# Side-chain swaps in a minibinder against a Nudix hydrolase domain

The target, a Nudix hydrolase domain-containing protein from Bacillaceae: MKEYVVGLIFDNNMEHVLMLKRAKEPYGDLYNGVGGKIEPTESPKEAMIRETEEEIGLTPEFFTKTNHLLSLTLPTSVQLEVFYSILNVDKETLIFEKETREGILEWLSIKEDNLLDASNSLIAGDGNIAYFTQFALNLENK

The starting 66-residue minibinder: MELTFYRDAEGRPRIALRPHFPIDGEVILSALLEFVERVVAAHPRASGLYPRVVAEVRREYRRARQ

Folding the sequences together gives this model.
Amino acid sequence: MKEYVVGLIFDNNMEHVLMLKRAKEPYGDLYNGVGGKIEPTESPKEAMIRETEEEIGLTPEFFTKTNHLLSLTLPTSVQLEVFYSILNVDKETLIFEKETREGILEWLSIKEDNLLDASNSLIAGDGNIAYFTQFALNLENK
Amino acid sequence: MELTFYRDAEGRPRIALRPHFPIDGEVILSALLEFVERVVAAHPRASGLYPRVVAEVRREYRRARQ
């Protein structure tokens, strides 16, 4: 019964991902996607929208799309619902608080920061984010 | 896409895959297979029939490309 969402937020040309460097364990000092537990009263997409607004302050009108990428049921019976969102504006025009209660927000370059490398030690999730990023890029023909 | 790691009625580890998007070429299939293998390796109780399960995912994925 453990159900979670995680979101990959891409800039408008899908060259960067907005990542949250968590302040608290278990992922302290690691970059992660936006996400959290799905509450009993909400759908996975509602949870993704809520977590994005809570952690980053962005509401759905800032994105050209928020798509469901993957429903993953792990051998432990944990359910993970993976989404990606694409900004509808240049990321440099966004005004938001980089330092949050949850950690520090940073744009990481897919290429220059090696986000497709599953062994990247700066990224939480034991390499999962590298594969989710690859799947989203493929879906968008990039 | 839906990817489910489960046990069948006999308790055997299985994988169900339902790809819902066009996937171009061998690179993304390779990435998907690597991801599957990584999940299996991280969960010892899912061990057992990994070569057969991987072959099933590969076959289903190739068919879905058509």
């Amino acid at each position: 019964m453990k159900e979670y969402v995680v979101g990959l937020i891409f800039d408008n040309n899908m060259e960067h991902v907005l990542m949250l460097k968590r302040a608290k364990e278990p992922y302290g000092d690691l970059y992660n996607g936006v996400g959290g537990k799905i509450e009993p009263t909400e759908s996975p997409k509602e949870a993704m929208i809520r977590e994005t607004e809570e952690e980053i302050g962005l509401t759905p009108e800032f994105f050209t799309k928020t798509n469901h990428l993957l429903s993953l049921t792990l051998p432990t019976s944990v359910q993970l619902e993976v989404f990606y969102s694409i900004l509808n504006v240049d990321k440099e025009t966004l005004i938001f608080e980089k330092e949050t209660r949850e950690g520090i927000l940073e744009w990481l370059s897919i290429k220059e920061d090696n986000l497709l490398d599953a062994s990247n030690s700066l990224i939480a999730g034991d390499g999962n984010i590298a594969y989710f990023t690859q799947f989203a890029l493929n879906l968008e023909n990039k | 896409m839906e990817l489910t790691f489960y046990r069948d009625a006999e308790g055997r580890p299985r994988i169900a895959l339902r790809p819902h998007f066009p996937i171009d070429g061998e690179v993304i299939l390779s990435a998907l297979l690597e991801f599957v293998e990584r999940v299996v390796a991280a969960h010892p109780r899912a061990s057992g029939l990994y070569p057969r399960v991987v072959a099933e995912v590969r076959r289903e994925y190739r068919r879905a490309r058509q």

The target site combines a strand (His68 to Leu74), the following loop at Pro75, and a helix bearing Tyr131, Phe132, Phe135 and Leu139. The starting binder pairs its first strand with that target strand and lays its first helix against the aromatic side chains. All structures and outcomes here are computed, so experiments might disagree.

Each candidate is made from, and compared with, the best design so far, called the reference.

## F5D

Q: Binder Phe5, in the first strand, rests against target Leu72, Leu74 and Pro75 and pairs its backbone with Thr73. What does aspartate do here?

A: Predicted binding is far weaker, and no reliable pose emerges. A charged group probably suits this greasy patch poorly. The starting design remains the reference.

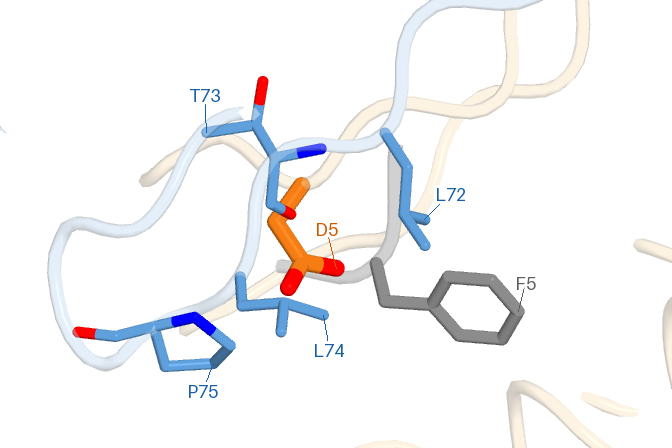
F5D beside target Leu72, Thr73, Leu74 and Pro75, with the old side chain gray, the new one orange and target residues blue. Throughout, dashed lines are the polar contacts of just the one model drawn; only those that persist from model to model count as bonds in the text.

## I23T

Q: Binder Ile23 lies in a loop, without lasting target contact. How does threonine fare?

A: The swap is predicted to destabilize the complex greatly and is dropped. The binder cannot be placed with confidence. Contacts do not explain this, though isoleucine may support the binder's own fold.

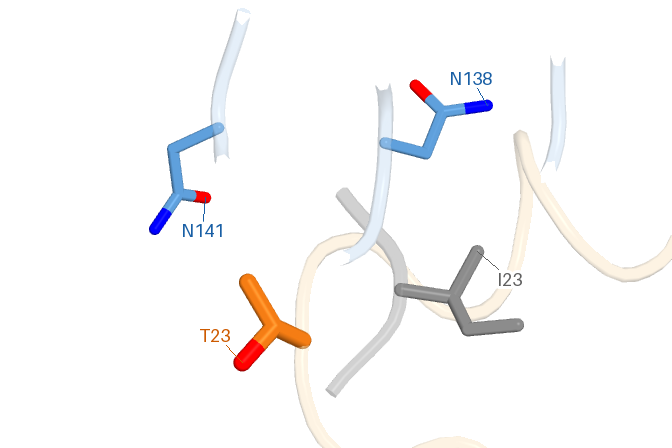
I23T with target Asn138 and Asn141.

## A31T

Q: Binder Ala31, in the first helix, only grazes target Tyr131, Gln134 and Phe135. What follows from a swap to threonine?

A: The modelled interaction gets stronger, and this candidate becomes the reference. Thr31 sits firmly against the same residues, suggesting that its branched side chain fills space that alanine leaves open.

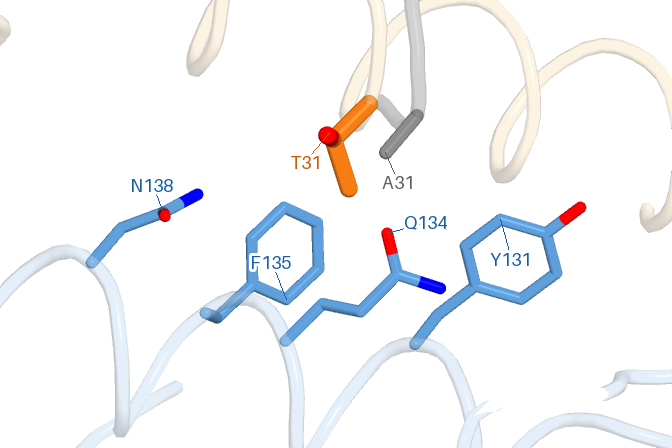
A31T with target Tyr131, Gln134, Phe135 and Asn138.

## F21Y in the A31T background

Q: Binder loop residue Phe21 leans on target Leu139. What happens when tyrosine adds a hydroxyl to the ring?

A: Predicted binding is about the same, and the reference stands. Tyr21 still meets Leu139, so this pose apparently accommodates the hydroxyl without profiting from it.

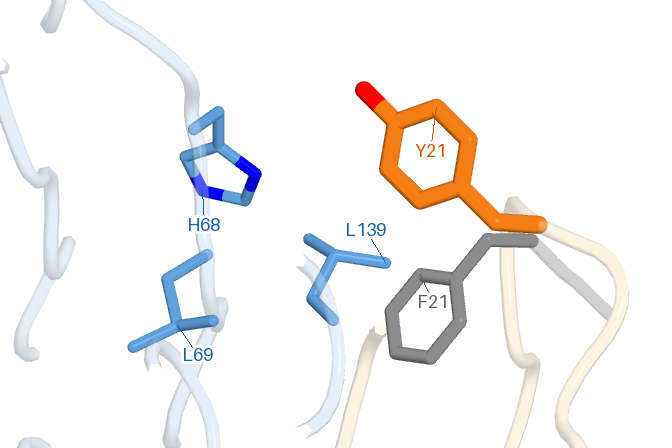
F21Y with target His68, Leu69 and Leu139.

## H43Y/A46K

Q: In a binder loop, His43 touches target Pro75, while Ala46 has no steady partner in the reference. What do tyrosine and lysine bring?

A: Together they are predicted to diminish binding, and neither is kept. Tyr43 retains the Pro75 contact and Lys46 gains none, leaving both the cause and the responsible swap unclear.

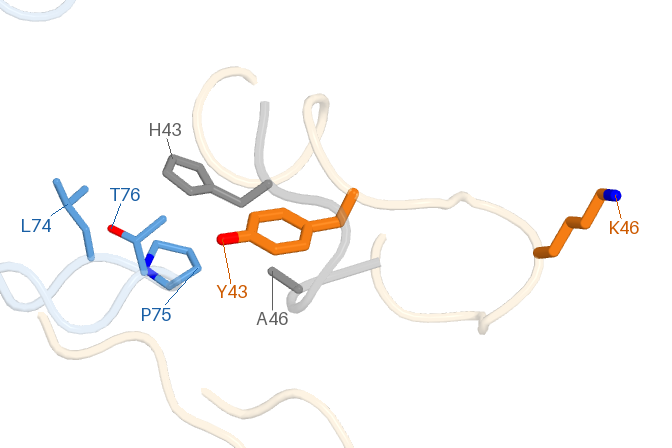
H43Y/A46K with target Leu74, Pro75 and Thr76.

## R45D/V54A

Q: Neither binder Arg45, in a loop, nor Val54, in the second helix, consistently touches the target. What if they become aspartate and alanine?

A: The pair is predicted to boost binding greatly and joins A31T in the reference. Neither new residue engages the target, but the pose shifts. Binder Met1 leaves target Leu69, Leu70 and Ser71. Arg14 and Ile15, on the binder's second strand, now meet target Pro75, with Arg14 hydrogen-bonding to its backbone. The effect seems indirect and cannot be assigned to either swap alone.

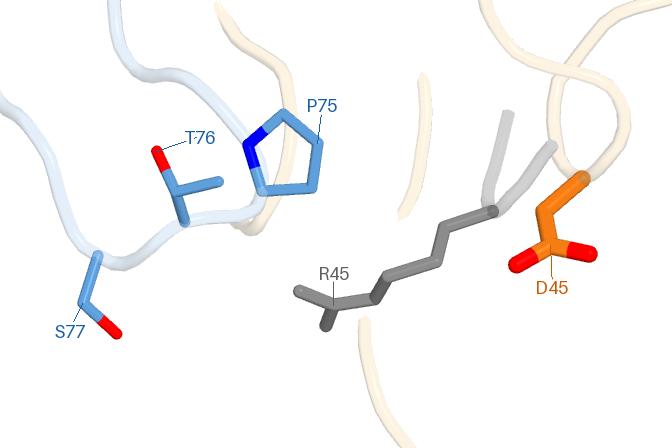
R45D with target Pro75, Thr76 and Ser77.

## R38H

Q: Binder Arg38, in the first helix, hydrogen-bonds to the backbone of target Asp126 and lies against Gly127 and Tyr131. How does histidine compare?

A: The modelled interaction gets much weaker, so arginine stays. His38 keeps those contacts and adds a hydrogen bond to target Asn128, while binder Ile28 loses target Phe135. Perhaps the shorter side chain tilts the helix, though the contacts hardly explain so large a loss.

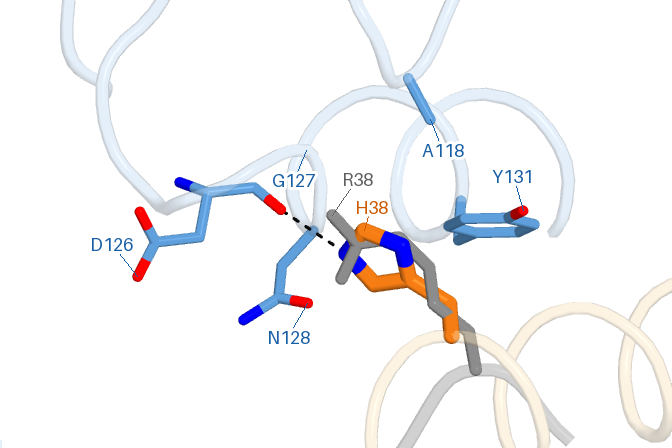
R38H with target Asp126, Gly127, Asn128 and Tyr131.

## V27P/E34G

Q: Along the binder's first helix, Val27 touches target Asn138 and Glu34 touches Tyr131. What do proline and glycine do in their places?

A: Predicted binding is essentially unchanged, and the swaps are not adopted. Pro27 keeps Asn138, whereas Gly34 only brushes Tyr131. Binder Thr31 gains a hydrogen bond to Asn138, and Ile28 trades target Phe135 for Leu139. Gains and losses may cancel.

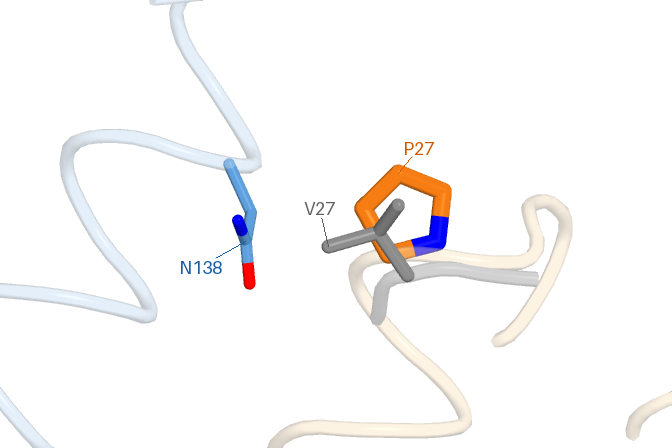
V27P with target Asn138.

## A16Y/F35K

Q: Binder Ala16, in the second strand, pairs its backbone with target Thr73. Phe35, in the binder's first helix, nestles among target Asn128, Tyr131, Phe132 and Phe135. How do Tyr16 and Lys35 fare?

A: They are predicted to destabilize the complex severely and are discarded. No dependable pose results. Placing a charge in the aromatic cluster is a plausible cause, but the bulky tyrosine could also contribute.

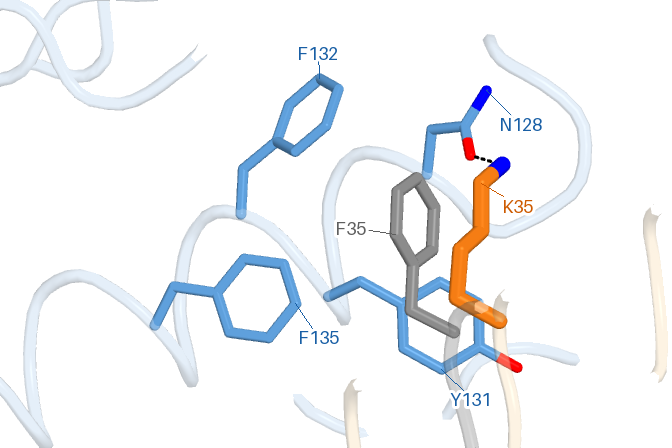
F35K with target Asn128, Tyr131, Phe132 and Phe135.

## F21Y in the A31T/R45D/V54A background

Q: In the current reference, binder Phe21 contacts target Leu69 and Phe135 as well as Leu139. What does tyrosine do in this setting?

A: Predicted binding is far weaker, so phenylalanine stays. Tyr21 keeps Leu139 and hydrogen-bonds to the Leu69 backbone, but loses Phe135. The pose shifts, returning binder Met1 to the target strand and taking Arg14 and Ile15 off target Pro75. The ring is probably more enclosed in this reference, leaving little room for a hydroxyl that the earlier pose tolerates.

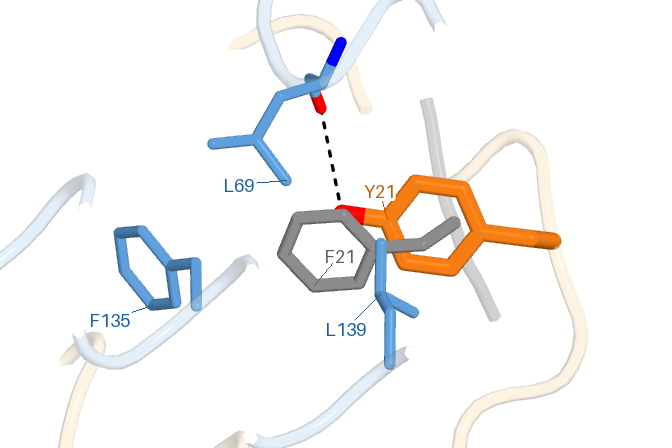
F21Y with target Leu69, Phe135 and Leu139.

## R14T

Q: Binder Arg14, in the second strand, lies against target Pro75 and hydrogen-bonds to its backbone. What is the effect of threonine?

A: The modelled interaction holds about level, and the reference is retained. Thr14 only skims target Thr73, Leu74 and Pro75, suggesting that the arginine's contacts add little overall.

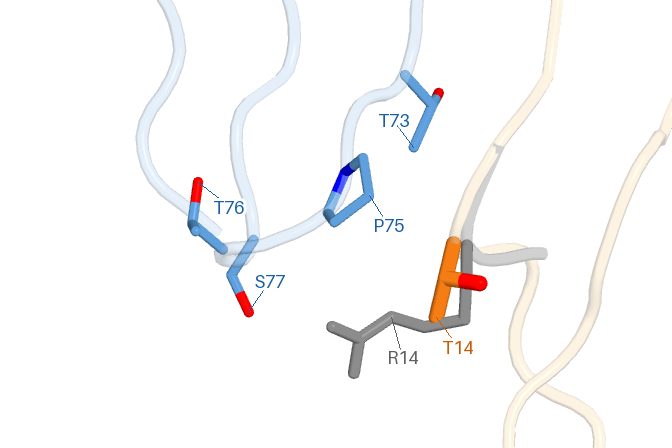
R14T with target Thr73, Pro75, Thr76 and Ser77.

## L17N/P19Y

Q: On the binder's second strand, Leu17 presses against target Leu70 and Leu72, while Pro19 lightly touches Leu69 and Leu70. What comes of asparagine and tyrosine here?

A: The pair is predicted to diminish binding sharply and is set aside. The binder's placement becomes uncertain. Polar asparagine may be a poor partner for the leucines, or tyrosine may disturb the strand; this candidate cannot separate the two.

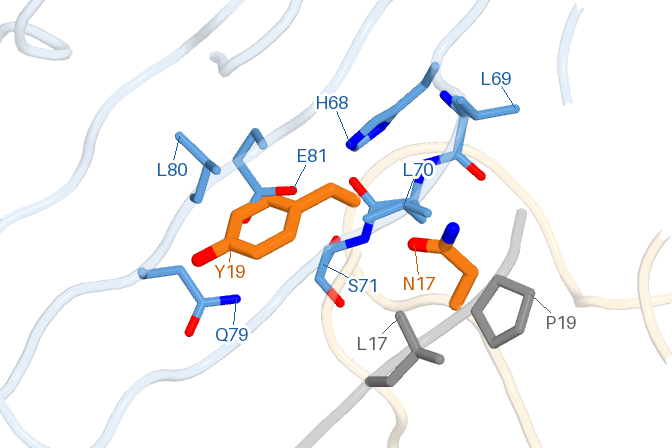
L17N/P19Y overlaid on the reference pose, with target His68, Leu69, Leu70 and Ser71.

## I15V/F21L

Q: Binder Ile15, in the second strand, touches target Pro75, and binder Phe21 meets Leu69, Phe135 and Leu139. What if they become valine and leucine?

A: Predicted binding is much weaker, and neither swap carries forward. Val15 loses Pro75, and Leu21 holds only Leu139. The binder shifts, its Arg14 and Ala16 losing their hydrogen bonds as Met1 rejoins the target strand. Smaller side chains probably fill the site less well, though their separate effects are unknown.

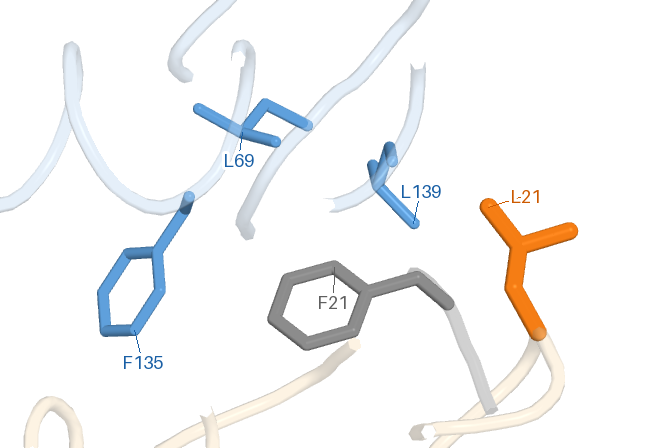
F21L with target Leu69, Phe135 and Leu139.

## F35D/R38A

Q: From the binder's first helix, Phe35 sits in the target's aromatic cluster and Arg38 reaches target Asp126, Gly127 and Tyr131. How does a candidate with Asp35 and Ala38 perform?

A: The modelled interaction gets far weaker, with no trustworthy pose, and the reference stands. Likely costs include a charge facing hydrophobic rings and the loss of arginine's reach, but neither is isolated here.

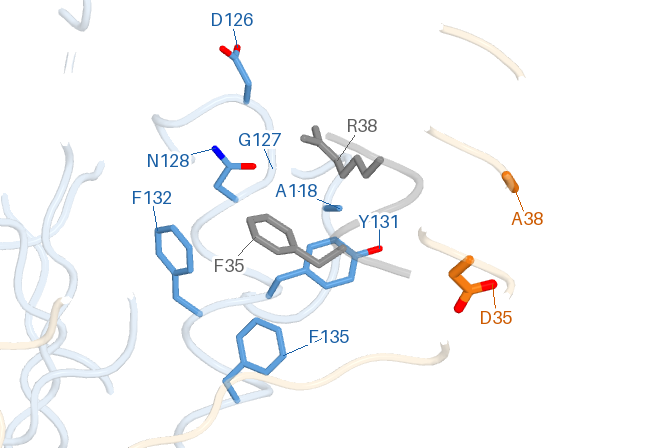
F35D/R38A overlaid on the reference pose, with target Asp126, Gly127, Tyr131, Phe132 and Phe135.

## F21V

Q: Binder Phe21 spans Leu69 on the target strand and Phe135 and Leu139 on the target helix. What does valine alone do?

A: It is predicted to diminish binding greatly and is not kept. Val21 reaches only Leu139. The pose shifts, with binder Met1 back on the target strand and Arg14 and Ile15 away from Pro75. Valine is hydrophobic but appears too short to bridge strand and helix.

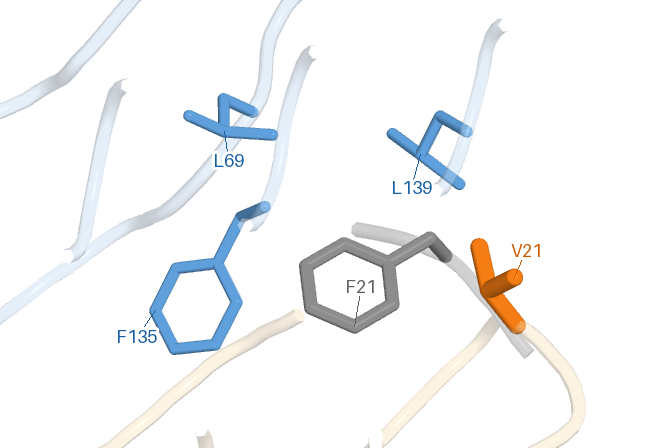
F21V with target Leu69, Phe135 and Leu139.

## P13E/F21V

Q: Binder loop residue Pro13 grazes target Thr73, while Phe21 rests on Leu69, Phe135 and Leu139. What results from combining Glu13 with Val21?

A: The swaps are predicted to destabilize the complex greatly, leaving the reference unchanged. Glu13 finds no lasting contact, and Val21 keeps only Leu139. In a shifted pose, binder Met1 meets target Phe135 and binder Phe5 pairs with Thr73, while Arg14 and Ile15 leave Pro75. Given its effect alone, F21V could account for the loss.

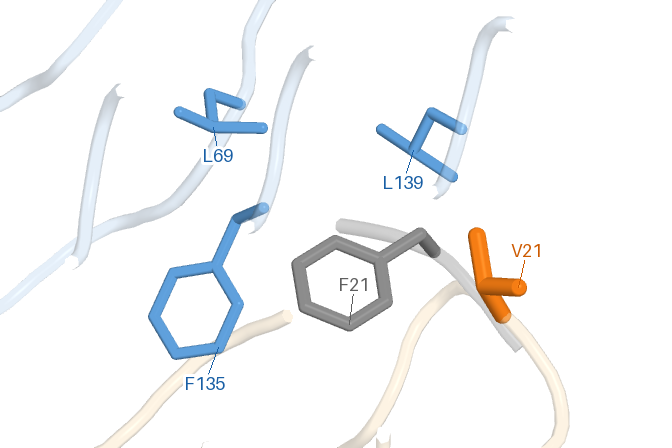
F21V shown among target Leu69, Phe135 and Leu139.

## What this target wants from a binder

The best design carries A31T/R45D/V54A and has far stronger predicted binding than the start: MELTFYRDAEGRPRIALRPHFPIDGEVILSTLLEFVERVVAAHPDASGLYPRVAAEVRREYRRARQ

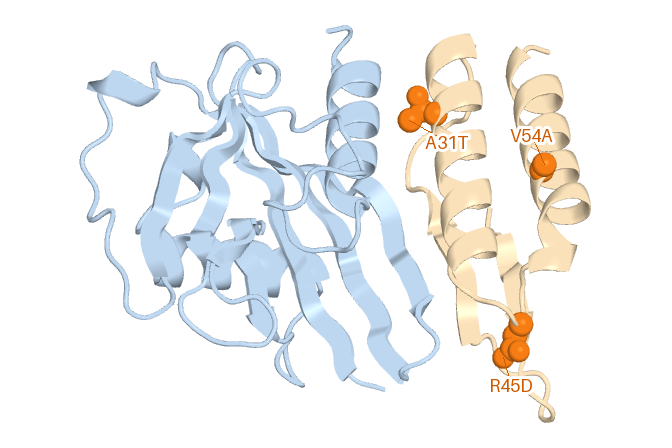
The whole final complex, with the target pale blue, the binder pale orange and side chains that differ from the start as orange spheres.

The predictions favor a binder that engages the target's strand and helix together. In the confidently modelled final interface, binder Ala16, Arg18 and His20 pair their backbones with target Thr73, Ser71 and Leu69, while binder Leu17 covers Leu70 and Leu72.

At binder position 21, the predictions favor phenylalanine bridging strand and helix. Threonine is preferred to alanine at 31, against target Gln134 and Phe135, and arginine to histidine at 38, by target Asp126. An aromatic ring at 35 and a hydrophobic side chain at 17 also appear important, although that evidence comes from paired swaps. Binder Asp45 and Ala54 are favored as a pair, while positions 14, 27 and 34 tolerate the swaps tried.

The predictions argue against putting charged or polar groups on the target's hydrophobic patches, and against shrinking or hydroxylating Phe21 in the final pose. They also caution against treating a binder residue such as Ile23 as free to change merely because it lacks target contacts.